Mutating a nanobody against a DUF4279 protein

The target was a DUF4279 domain-containing protein from Caryophanon tenue. Its binding site spanned helices and loops, with several acidic side chains around a small hydrophobic patch. Every structure and effect described here was predicted, and none was measured.

The target sequence: MAQTTLYAYLQFRGNDDFPLEVVTERLGIEPTTTWKVGDRVREIMPLERFYTSWEYKVAKRETRYVEDVLQPIYDLFSTKATMICALKEELQMDVHIALVMEVEQGDMPGFEVTAAYSQFLSSIGASLDVDMYIYPFEEREMDA

The starting nanobody: EVQLVESGGGLVQAGGSLRLSCVASGITLSEYSTAWYRQPPGNERDWVATIWKEKPYYADSVKGRFTVSRDNAKNTLYLQMNSLEPEDTATYYCWDRKNKIWGQGTLVTVSS

Computed backbone of the complex, before any changes:
């Protein structure tokens, strides 16, 4: 049976072609995914990115505990708030955090934004976006 | 056609200086973020310096020794390299991020 999974990411976004390499150098953190405004979404399709993105993604995990994917972002970025704010102003970009829930078999995660996490979000001026995908129940195979 | 042509590389003794040029055609460098990268022998390409919105940015390893600049009238990006060290030995590339085009590269060899 499929299991509920979660993932999360932090993303810097800007309308201009801001230099992704400066973000990496200043933070000392390698992104997991990047693109530039005008990049193709897929090689064979005409769709283009309409913004520049520097993203750090915590890989999908089978868990119901949001802290399993949110805490690594906090641990890595919370000590860098001053630098993040300086980069946002200098490179004209915004920061967003997303939590994605893929719910299977009605196994819903609990969700709490702790006081510490709220302070972290505020310190970098980040939104927290929660995307929930609630899938239909799968029938169990017949007991053999 | 977008084309980037690097020049100015060569052999230089440690402590010496070189000035690299990247002449662009088919694009206007002042409208885009433009960068220098380098590839040491047997290694991946490393970022060196970028100009974006007329401001220069540098990798920590070259800050204070290298200066990136652009002559918009000549559509040319420059990299002035001072106090060269053997670790600066690499092929240096100009990068157009808009079109994802690399130049051919120019080899810099710094002897001890």
């Amino acid at each position: 049976m499929a299991q509920t999974t979660l993932y999360a990411y932090l993303q810097f976004r800007g309308n201009d072609d801001f230099p992704l390499e400066v973000v990496t150098e200043r933070l000392g953190i390698e992104p997991t995914t990047t693109w530039k405004v005008g990049d193709r979404v897929r090689e064979i399709m005409p769709l283009e990115r309409f913004y520049t993105s520097w993203e750090y993604k915590v890989a999908k995990r089978e868990t119901r505990y949001v802290e399993d994917v949110l805490q690594p972002i906090y641990d890595l970025f919370s000590t860098k708030a001053t630098m993040i704010c300086a980069l946002k102003e200098e490179l004209q970009m915004d920061v967003h955090i997303a939590l994605v829930m893929e719910v299977e078999q009605g196994d819903m995660p609990g969700f709490e934004v702790t006081a510490a996490y709220s302070q972290f979000l505020s310190s970098i001026g980040a939104s927290l976006d929660v995307d929930m995908y609630i899938y239909p129940f799968e029938e169990r195979e017949m007991d053999a | 056609e977008v084309q980037l042509v690097e020049s100015g590389g060569g052999l230089v003794q440690a402590g010496g200086s070189l000035r690299l040029s990247c002449v662009a055609s088919g694009i206007t460098l002042s409208e885009y973020s433009t960068a220098w990268y380098r590839q040491p022998p047997g290694n991946e390409r490393d970022w060196v310096a970028t100009i974006w919105k007329e401001k220069p940015y540098y990798a920590d390893s070259v800050k204070g020794r290298f200066t990136v600049s652009r002559d918009n009238a000549k559509n040319t990006l420059y990299l002035q390299m001072n106090s060269l060290e053997p670790e600066d030995t690499a092929t240096y590339y100009c990068w157009d991020r808009k079109n994802k085009i690399w130049g051919q590269g120019t080899l810099v060899t710094v002897s001890s």

Residues are numbered sequentially along each chain, not by an antibody scheme. The target's helices contributed Glu21, Val22, Glu25, Arg26, Glu90 and Leu91 to the site, and its loops contributed Asp16, Asp17, Phe18, Pro19, Lys36 and Gln92. The nanobody met them with its three binding loops (CDR1 to CDR3) and part of its framework. All mutations were in the nanobody, and each mutant was compared with its parent sequence, the best design up to that point.

The first mutant combined Lys55 to Ile in CDR2 with Arg97 to Glu in CDR3. Lys55 had no stable contact, while Arg97 lay against the target's Lys36, one positive charge beside another. The predicted verdict was a loss. The mutant could not be placed reliably on the target. Glutamate might have suited Lys36 yet been repelled by the acidic site around it, though either mutation could have been responsible.

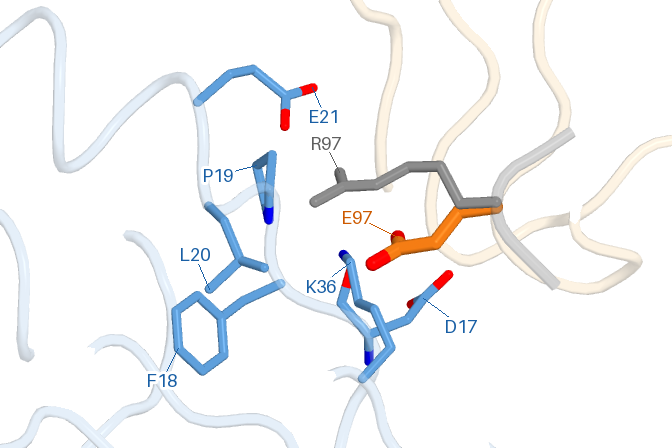
Arg97 to Glu laid onto the parent's pose near target Asp17, Glu21 and Lys36, with the old side chain gray, the new one orange and target residues blue. Dashes in these pictures mark polar contacts in a single prediction; some don't hold up in repeat predictions, and the text doesn't count them.

Next came Ser30 to Asp and Glu31 to Asp, at CDR1 positions with no lasting hold on the target. Predicted affinity was neither raised nor lowered. Neither aspartate engaged the target, which probably explained why the extra charge was tolerated. The parent sequence stayed as it was.

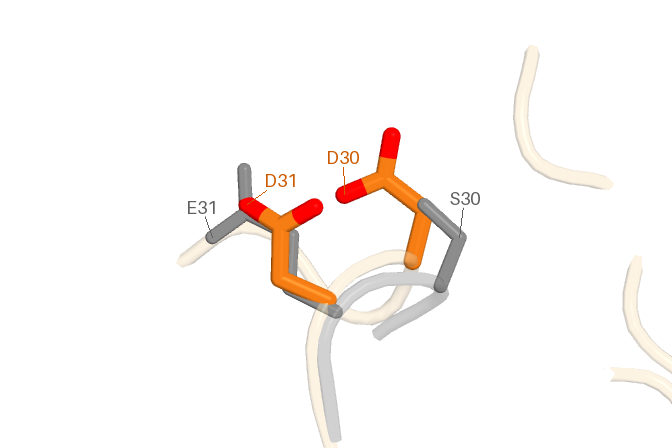
Ser30 to Asp and Glu31 to Asp, with no target residue near enough to draw.

Lys53 to Gly removed a CDR2 side chain that rested on the target's Asp16, formed a salt bridge with it and hydrogen-bonded to its Gln92. The computed verdict was essentially unchanged binding, and the mutation was not kept. Glycine made none of those contacts, although the binder's Tyr57 now reached the target's Pro19. That packing may have compensated, or the salt bridge may have been worth little, as is common where water competes for the charges.

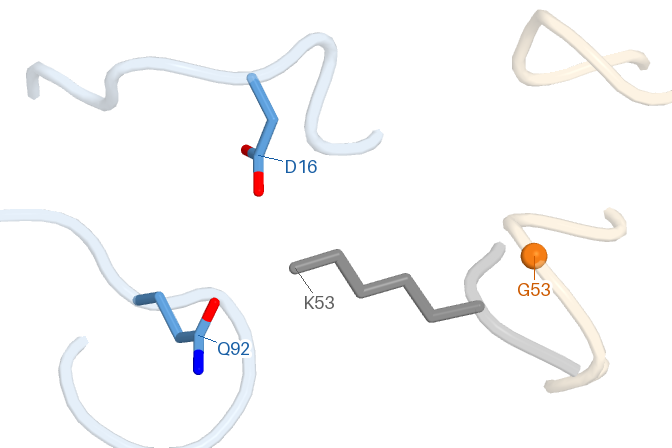
Lys53 to Gly beside target Asp16 and Gln92.

Tyr32 to Asn in CDR1 was paired with Tyr58 to Arg in CDR2. Tyr32 only grazed the target's Asp17, and Tyr58 had no persistent contact. For predicted binding, the pair was harmful. No dependable bound structure emerged, and the sparse original contacts did not explain the loss.

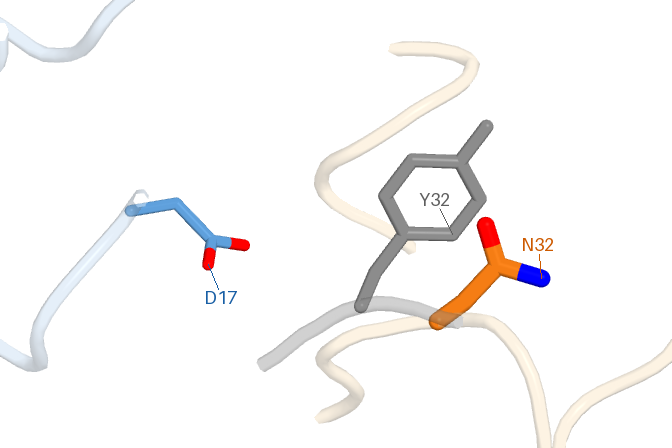
Tyr32 to Asn beside target Asp17.

Trp52 to Ala and Ala59 to Lys were tried together in CDR2. Trp52 lay across the target's Asp16, Asp17, Phe18, Pro19 and Leu91 and hydrogen-bonded to Asp17, whereas Ala59 just brushed the target's Glu25. The result was a large predicted loss, with no trustworthy model of the complex. Removing the broad indole ring was the likelier cause, although this mutant could not separate the two changes.

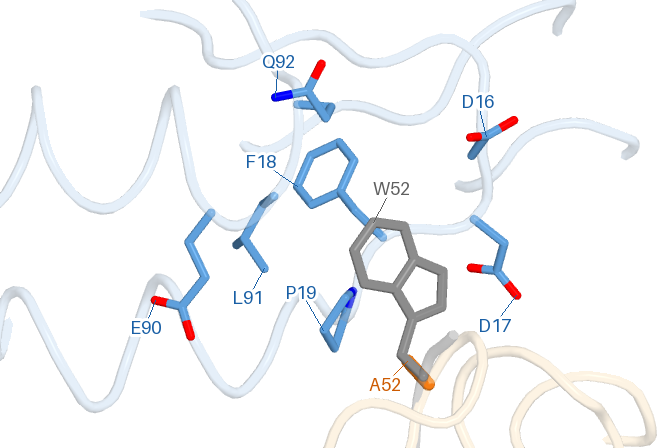
Trp52 to Ala among target Asp16, Asp17, Phe18, Pro19 and Leu91.

Another CDR2 pair was Thr50 to Ile and Tyr58 to Phe. Thr50 hydrogen-bonded to the target's Glu21, while Tyr58 had no regular partner there. Predicted affinity rose, and this mutant became the parent sequence. Ile50 packed against the target's Pro19 and Glu21, and Phe58 remained unengaged. Elsewhere in the binder, Tyr37 gained a hydrogen bond to target Glu21, Asp60 settled against target Glu25, and Arg97 bonded to the backbone of target Val37. Plausibly, isoleucine added nonpolar contact while Tyr37 replaced the lost hydrogen bond, but Phe58 may also have contributed.

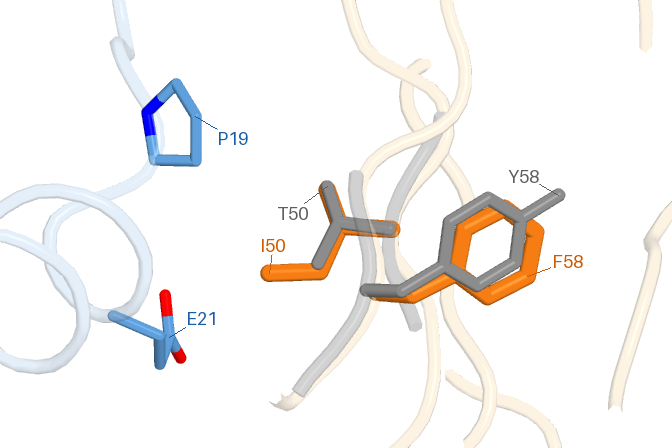
Thr50 to Ile and Tyr58 to Phe, with target Pro19 and Glu21.

Tyr57 to Thr altered a CDR2 residue that packed against the target's Val22, Glu90 and Leu91 and hydrogen-bonded to Glu90. The computed verdict was greatly reduced binding, and the mutant's position on the target was uncertain. Threonine kept a hydroxyl group but was probably too short to cover the surface that the ring had spanned.

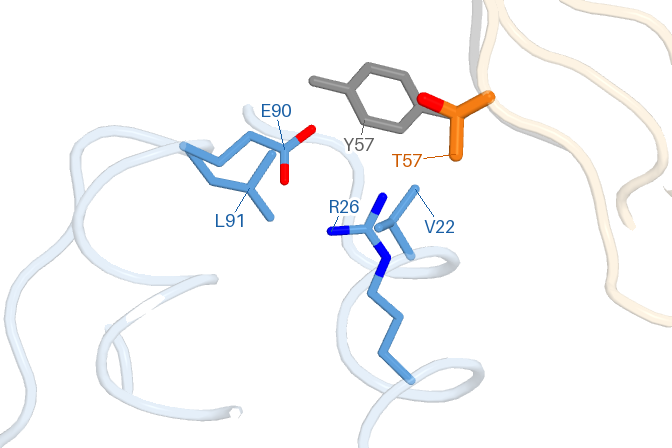
Tyr57 to Thr laid onto the parent's pose, with target Val22, Arg26, Glu90 and Leu91.

Ile50 to Val trimmed one carbon from the side chain lying against the target's Pro19 and Glu21. This was harmful to predicted binding. Valine only skimmed Pro19, and although the binder's Tyr37 now packed against Glu21, its Arg97 lost the bond to target Val37. Isoleucine's extra reach appeared to matter, which supported a role for it in the earlier gain.

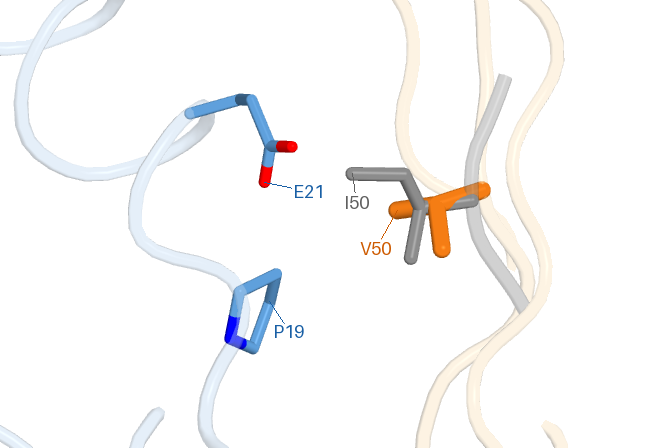
Ile50 to Val beside target Pro19 and Glu21.

Trp52 to Val changed only the ring that covered the target's Asp17, Phe18, Pro19 and Leu91 and hydrogen-bonded to Asp17, including its backbone. The prediction was a large loss, and no convincing bound arrangement was found. Hydrophobicity alone was apparently insufficient, since valine offered neither the flat surface nor the hydrogen-bond donor of indole.

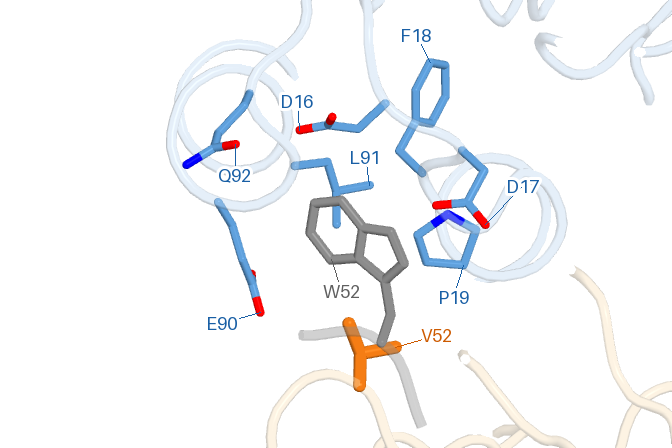
Trp52 to Val laid onto the parent's pose, with target Asp17, Phe18, Pro19 and Leu91.

Tyr57 to Arg put a positive charge in place of the ring that met the target's Val22, Glu90 and Leu91. Expected affinity fell sharply, and the complex could not be modelled with confidence. Arginine could in principle have paired with Glu90, but a flexible, charged chain was probably a poor cover for valine and leucine.

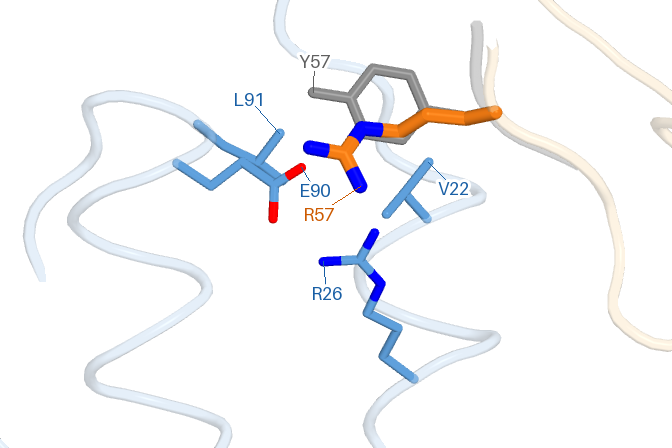
Tyr57 to Arg laid onto the parent's pose, with target Val22, Arg26, Glu90 and Leu91.

Ile50 to Thr, a reversion, was combined with Trp52 to Tyr. Both old residues touched the target's Pro19, with Ile50 also on its Glu21 and Trp52 on its Asp17, Phe18 and Leu91. The predicted verdict was much weaker binding, without a reliable placement. The smaller aromatic ring may have failed to stand in for tryptophan, but the simultaneous loss of isoleucine clouded that reading.

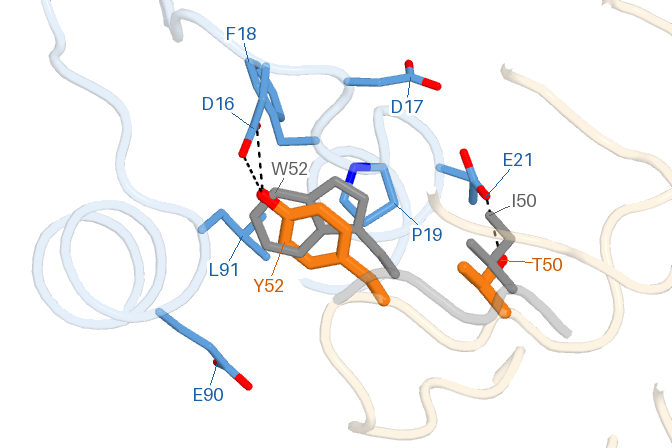
Ile50 to Thr and Trp52 to Tyr, with target Asp17, Phe18, Pro19, Glu21 and Leu91.

Ile50 to Lys came with Arg97 to Tyr. Ile50 sat on the target's Pro19 and Glu21, while Arg97 touched its Lys36 and bonded to its Val37 backbone. The pair was very harmful to computed binding and left no clear bound geometry. Burying a lysine against proline may have cost more than nearby Glu21 could repay, though the tyrosine's share was unknown.

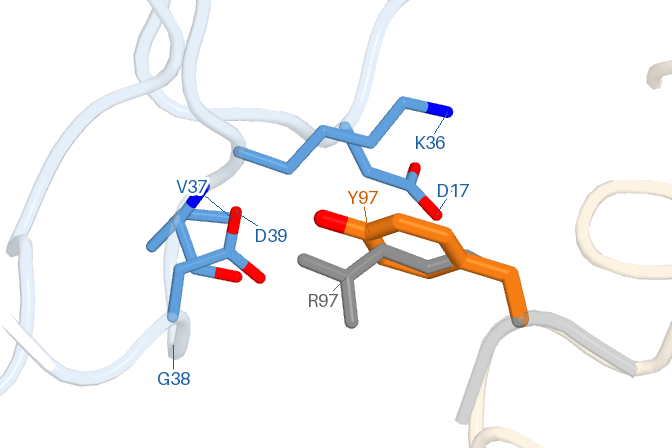
Arg97 to Tyr laid onto the parent's pose, with target Asp17, Lys36, Val37 and Asp39.

Tyr57 to Arg was then tried with Arg97 to Lys, changing both the ring on the target's Val22, Glu90 and Leu91 and the side chain at its Lys36 and Val37. The outcome was a large predicted loss, and the placement was again doubtful. Arginine at position 57 had done similar damage alone, so it probably sufficed to explain this result.

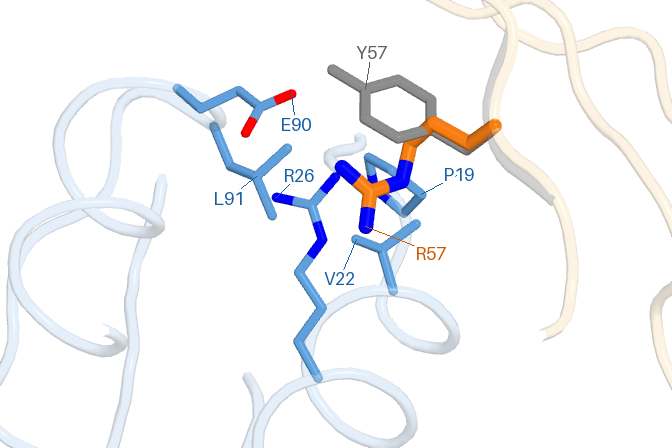
Tyr57 to Arg laid onto the parent's pose, with target Pro19, Val22, Glu90 and Leu91.

Trp95 to Gln replaced a bulky CDR3 residue that had no consistent contact with the target. Predicted affinity was raised, and the mutation entered the parent sequence. Gln95 made no stable contact either, and the binder's Arg97 lost its packing on target Lys36 and its bond to target Val37. These contacts did not explain the gain, though an effect on the shape of CDR3 was possible.

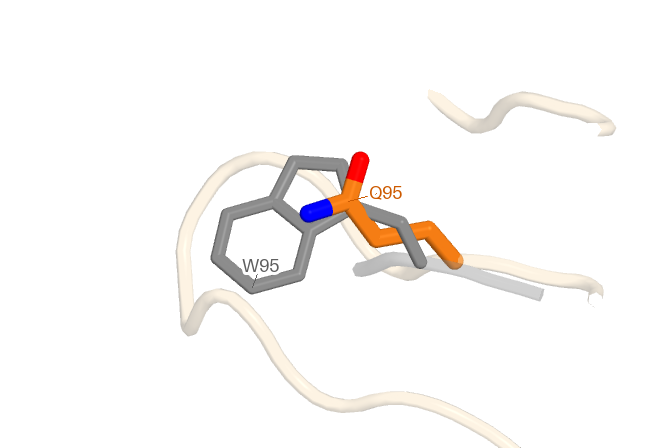
Trp95 to Gln, with no target residue near enough to draw.

Ala59 to Asp changed the small CDR2 residue that lightly touched the target's Glu25. The computed verdict was reduced binding. The new carboxylate sat close to that of Glu25, and their repulsion likely outweighed a new contact between the binder's Tyr57 and the target's Pro19.

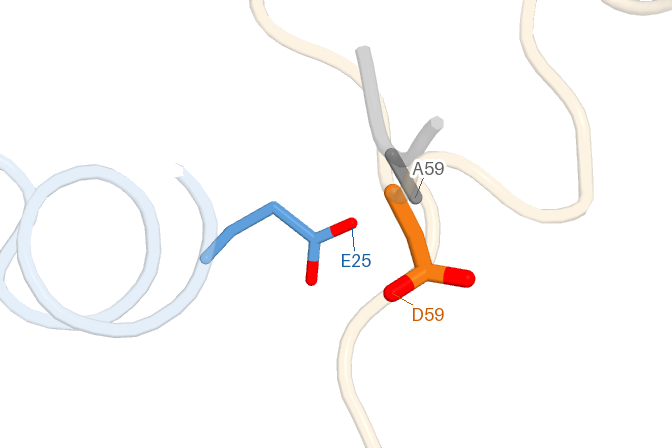
Ala59 to Asp beside target Glu25.

Ile50 to Val and Tyr57 to Arg were combined, the former at the target's Pro19 and Glu21 and the latter at its Val22, Glu90 and Leu91. For predicted binding, this was severely harmful, and no credible complex resulted. Each mutation had been unfavorable alone, and neither appeared to rescue the other.

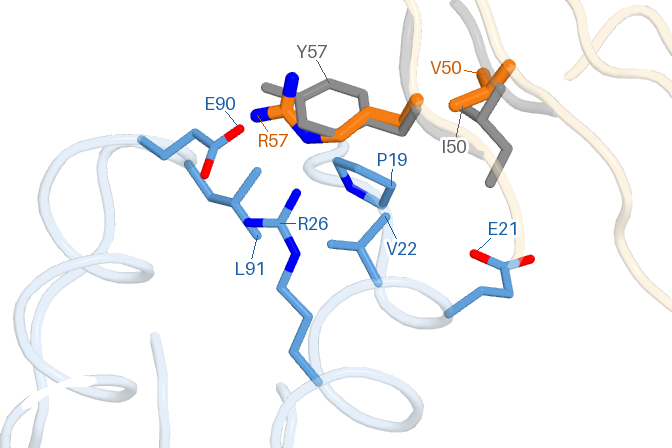
Ile50 to Val and Tyr57 to Arg laid onto the parent's pose, with target Pro19, Glu21, Val22, Glu90 and Leu91.

Tyr57 to Val put a small nonpolar residue where the ring lay on the target's Val22, Glu90 and Leu91. The prediction was a large loss. Valine retained only the contact with Val22. The binder's Trp52 also lost a hydrogen bond to target Asp17, while its Arg97 came to rest on target Pro19. Together with threonine and arginine, valine suggested that this position needed the size and flat shape of an aromatic ring.

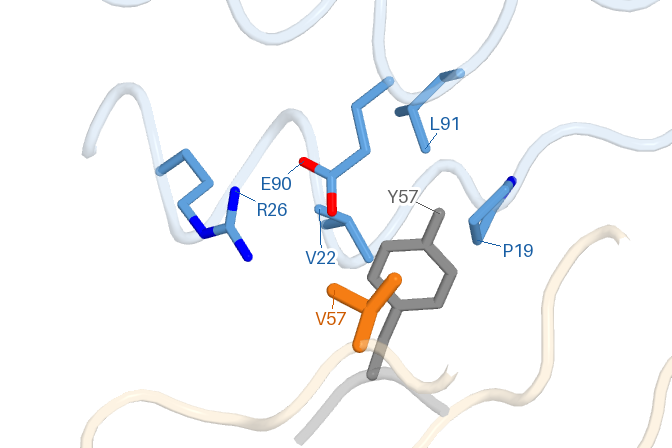
Tyr57 to Val among target Pro19, Val22, Arg26, Glu90 and Leu91.

Lys100 to Asn replaced a CDR3 residue that formed a salt bridge with the target's Asp39. Modelled affinity rose, and the mutant became the parent sequence. Asn100 had no lasting contact, but the binder's Tyr57 gained packing on target Pro19. Its Arg97 also formed a backbone hydrogen bond to target Lys36, and their positive charges were no longer close. Releasing a peripheral salt bridge may have let CDR3 settle more favorably.

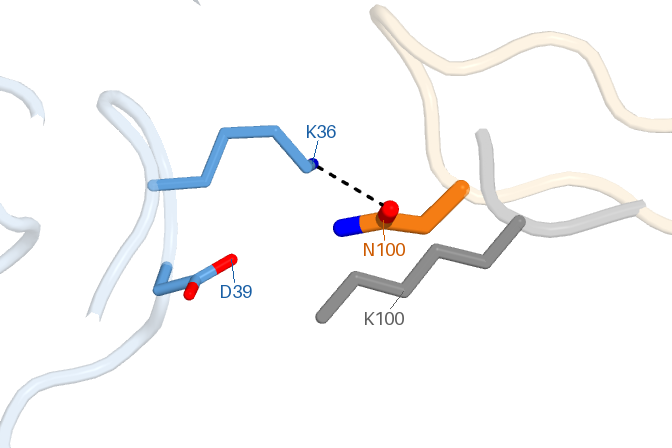
Lys100 to Asn, with target Lys36 and Asp39.

That mutant was the best design overall, and its predicted binding was far better than that of the starting nanobody. It carried Thr50 to Ile, Tyr58 to Phe, Trp95 to Gln and Lys100 to Asn.

The final sequence: EVQLVESGGGLVQAGGSLRLSCVASGITLSEYSTAWYRQPPGNERDWVAIIWKEKPYFADSVKGRFTVSRDNAKNTLYLQMNSLEPEDTATYYCQDRKNNIWGQGTLVTVSS

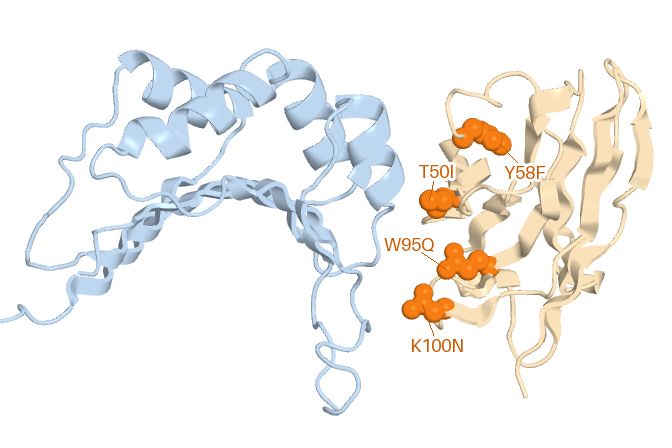
The final complex, with the target pale blue, the binder pale orange and the side chains that differ from the start as orange spheres.

The predictions favored a binder that covered the target's Pro19, Val22 and Leu91 with large CDR2 side chains: tryptophan at 52, which also hydrogen-bonded to target Asp17, tyrosine at 57, which also bonded to target Glu90, and isoleucine at 50. In the confidently modelled final interface, the binder's framework supported this core, with Trp47 against the helix bearing target Glu21, Val22 and Glu25, Tyr37 bonded to Glu21, and the Asp60 backbone bonded to Glu25. Around it, the binder's Ser33 and Arg97 engaged target Asp17, and its Lys53 and Lys55 paired with target Asp16 and Glu90, respectively.

Salt bridges were an unreliable guide to predicted affinity, since the binder's Lys53 was dispensable and neutral asparagine was preferred to lysine at 100. Glutamine was favored over tryptophan at 95 without any steady contact. Above all, the predictions argued against shrinking the binder's side chains at 50, 52 or 57, trading their packing for a positive charge, or placing an acid at 59 beside the target's Glu25.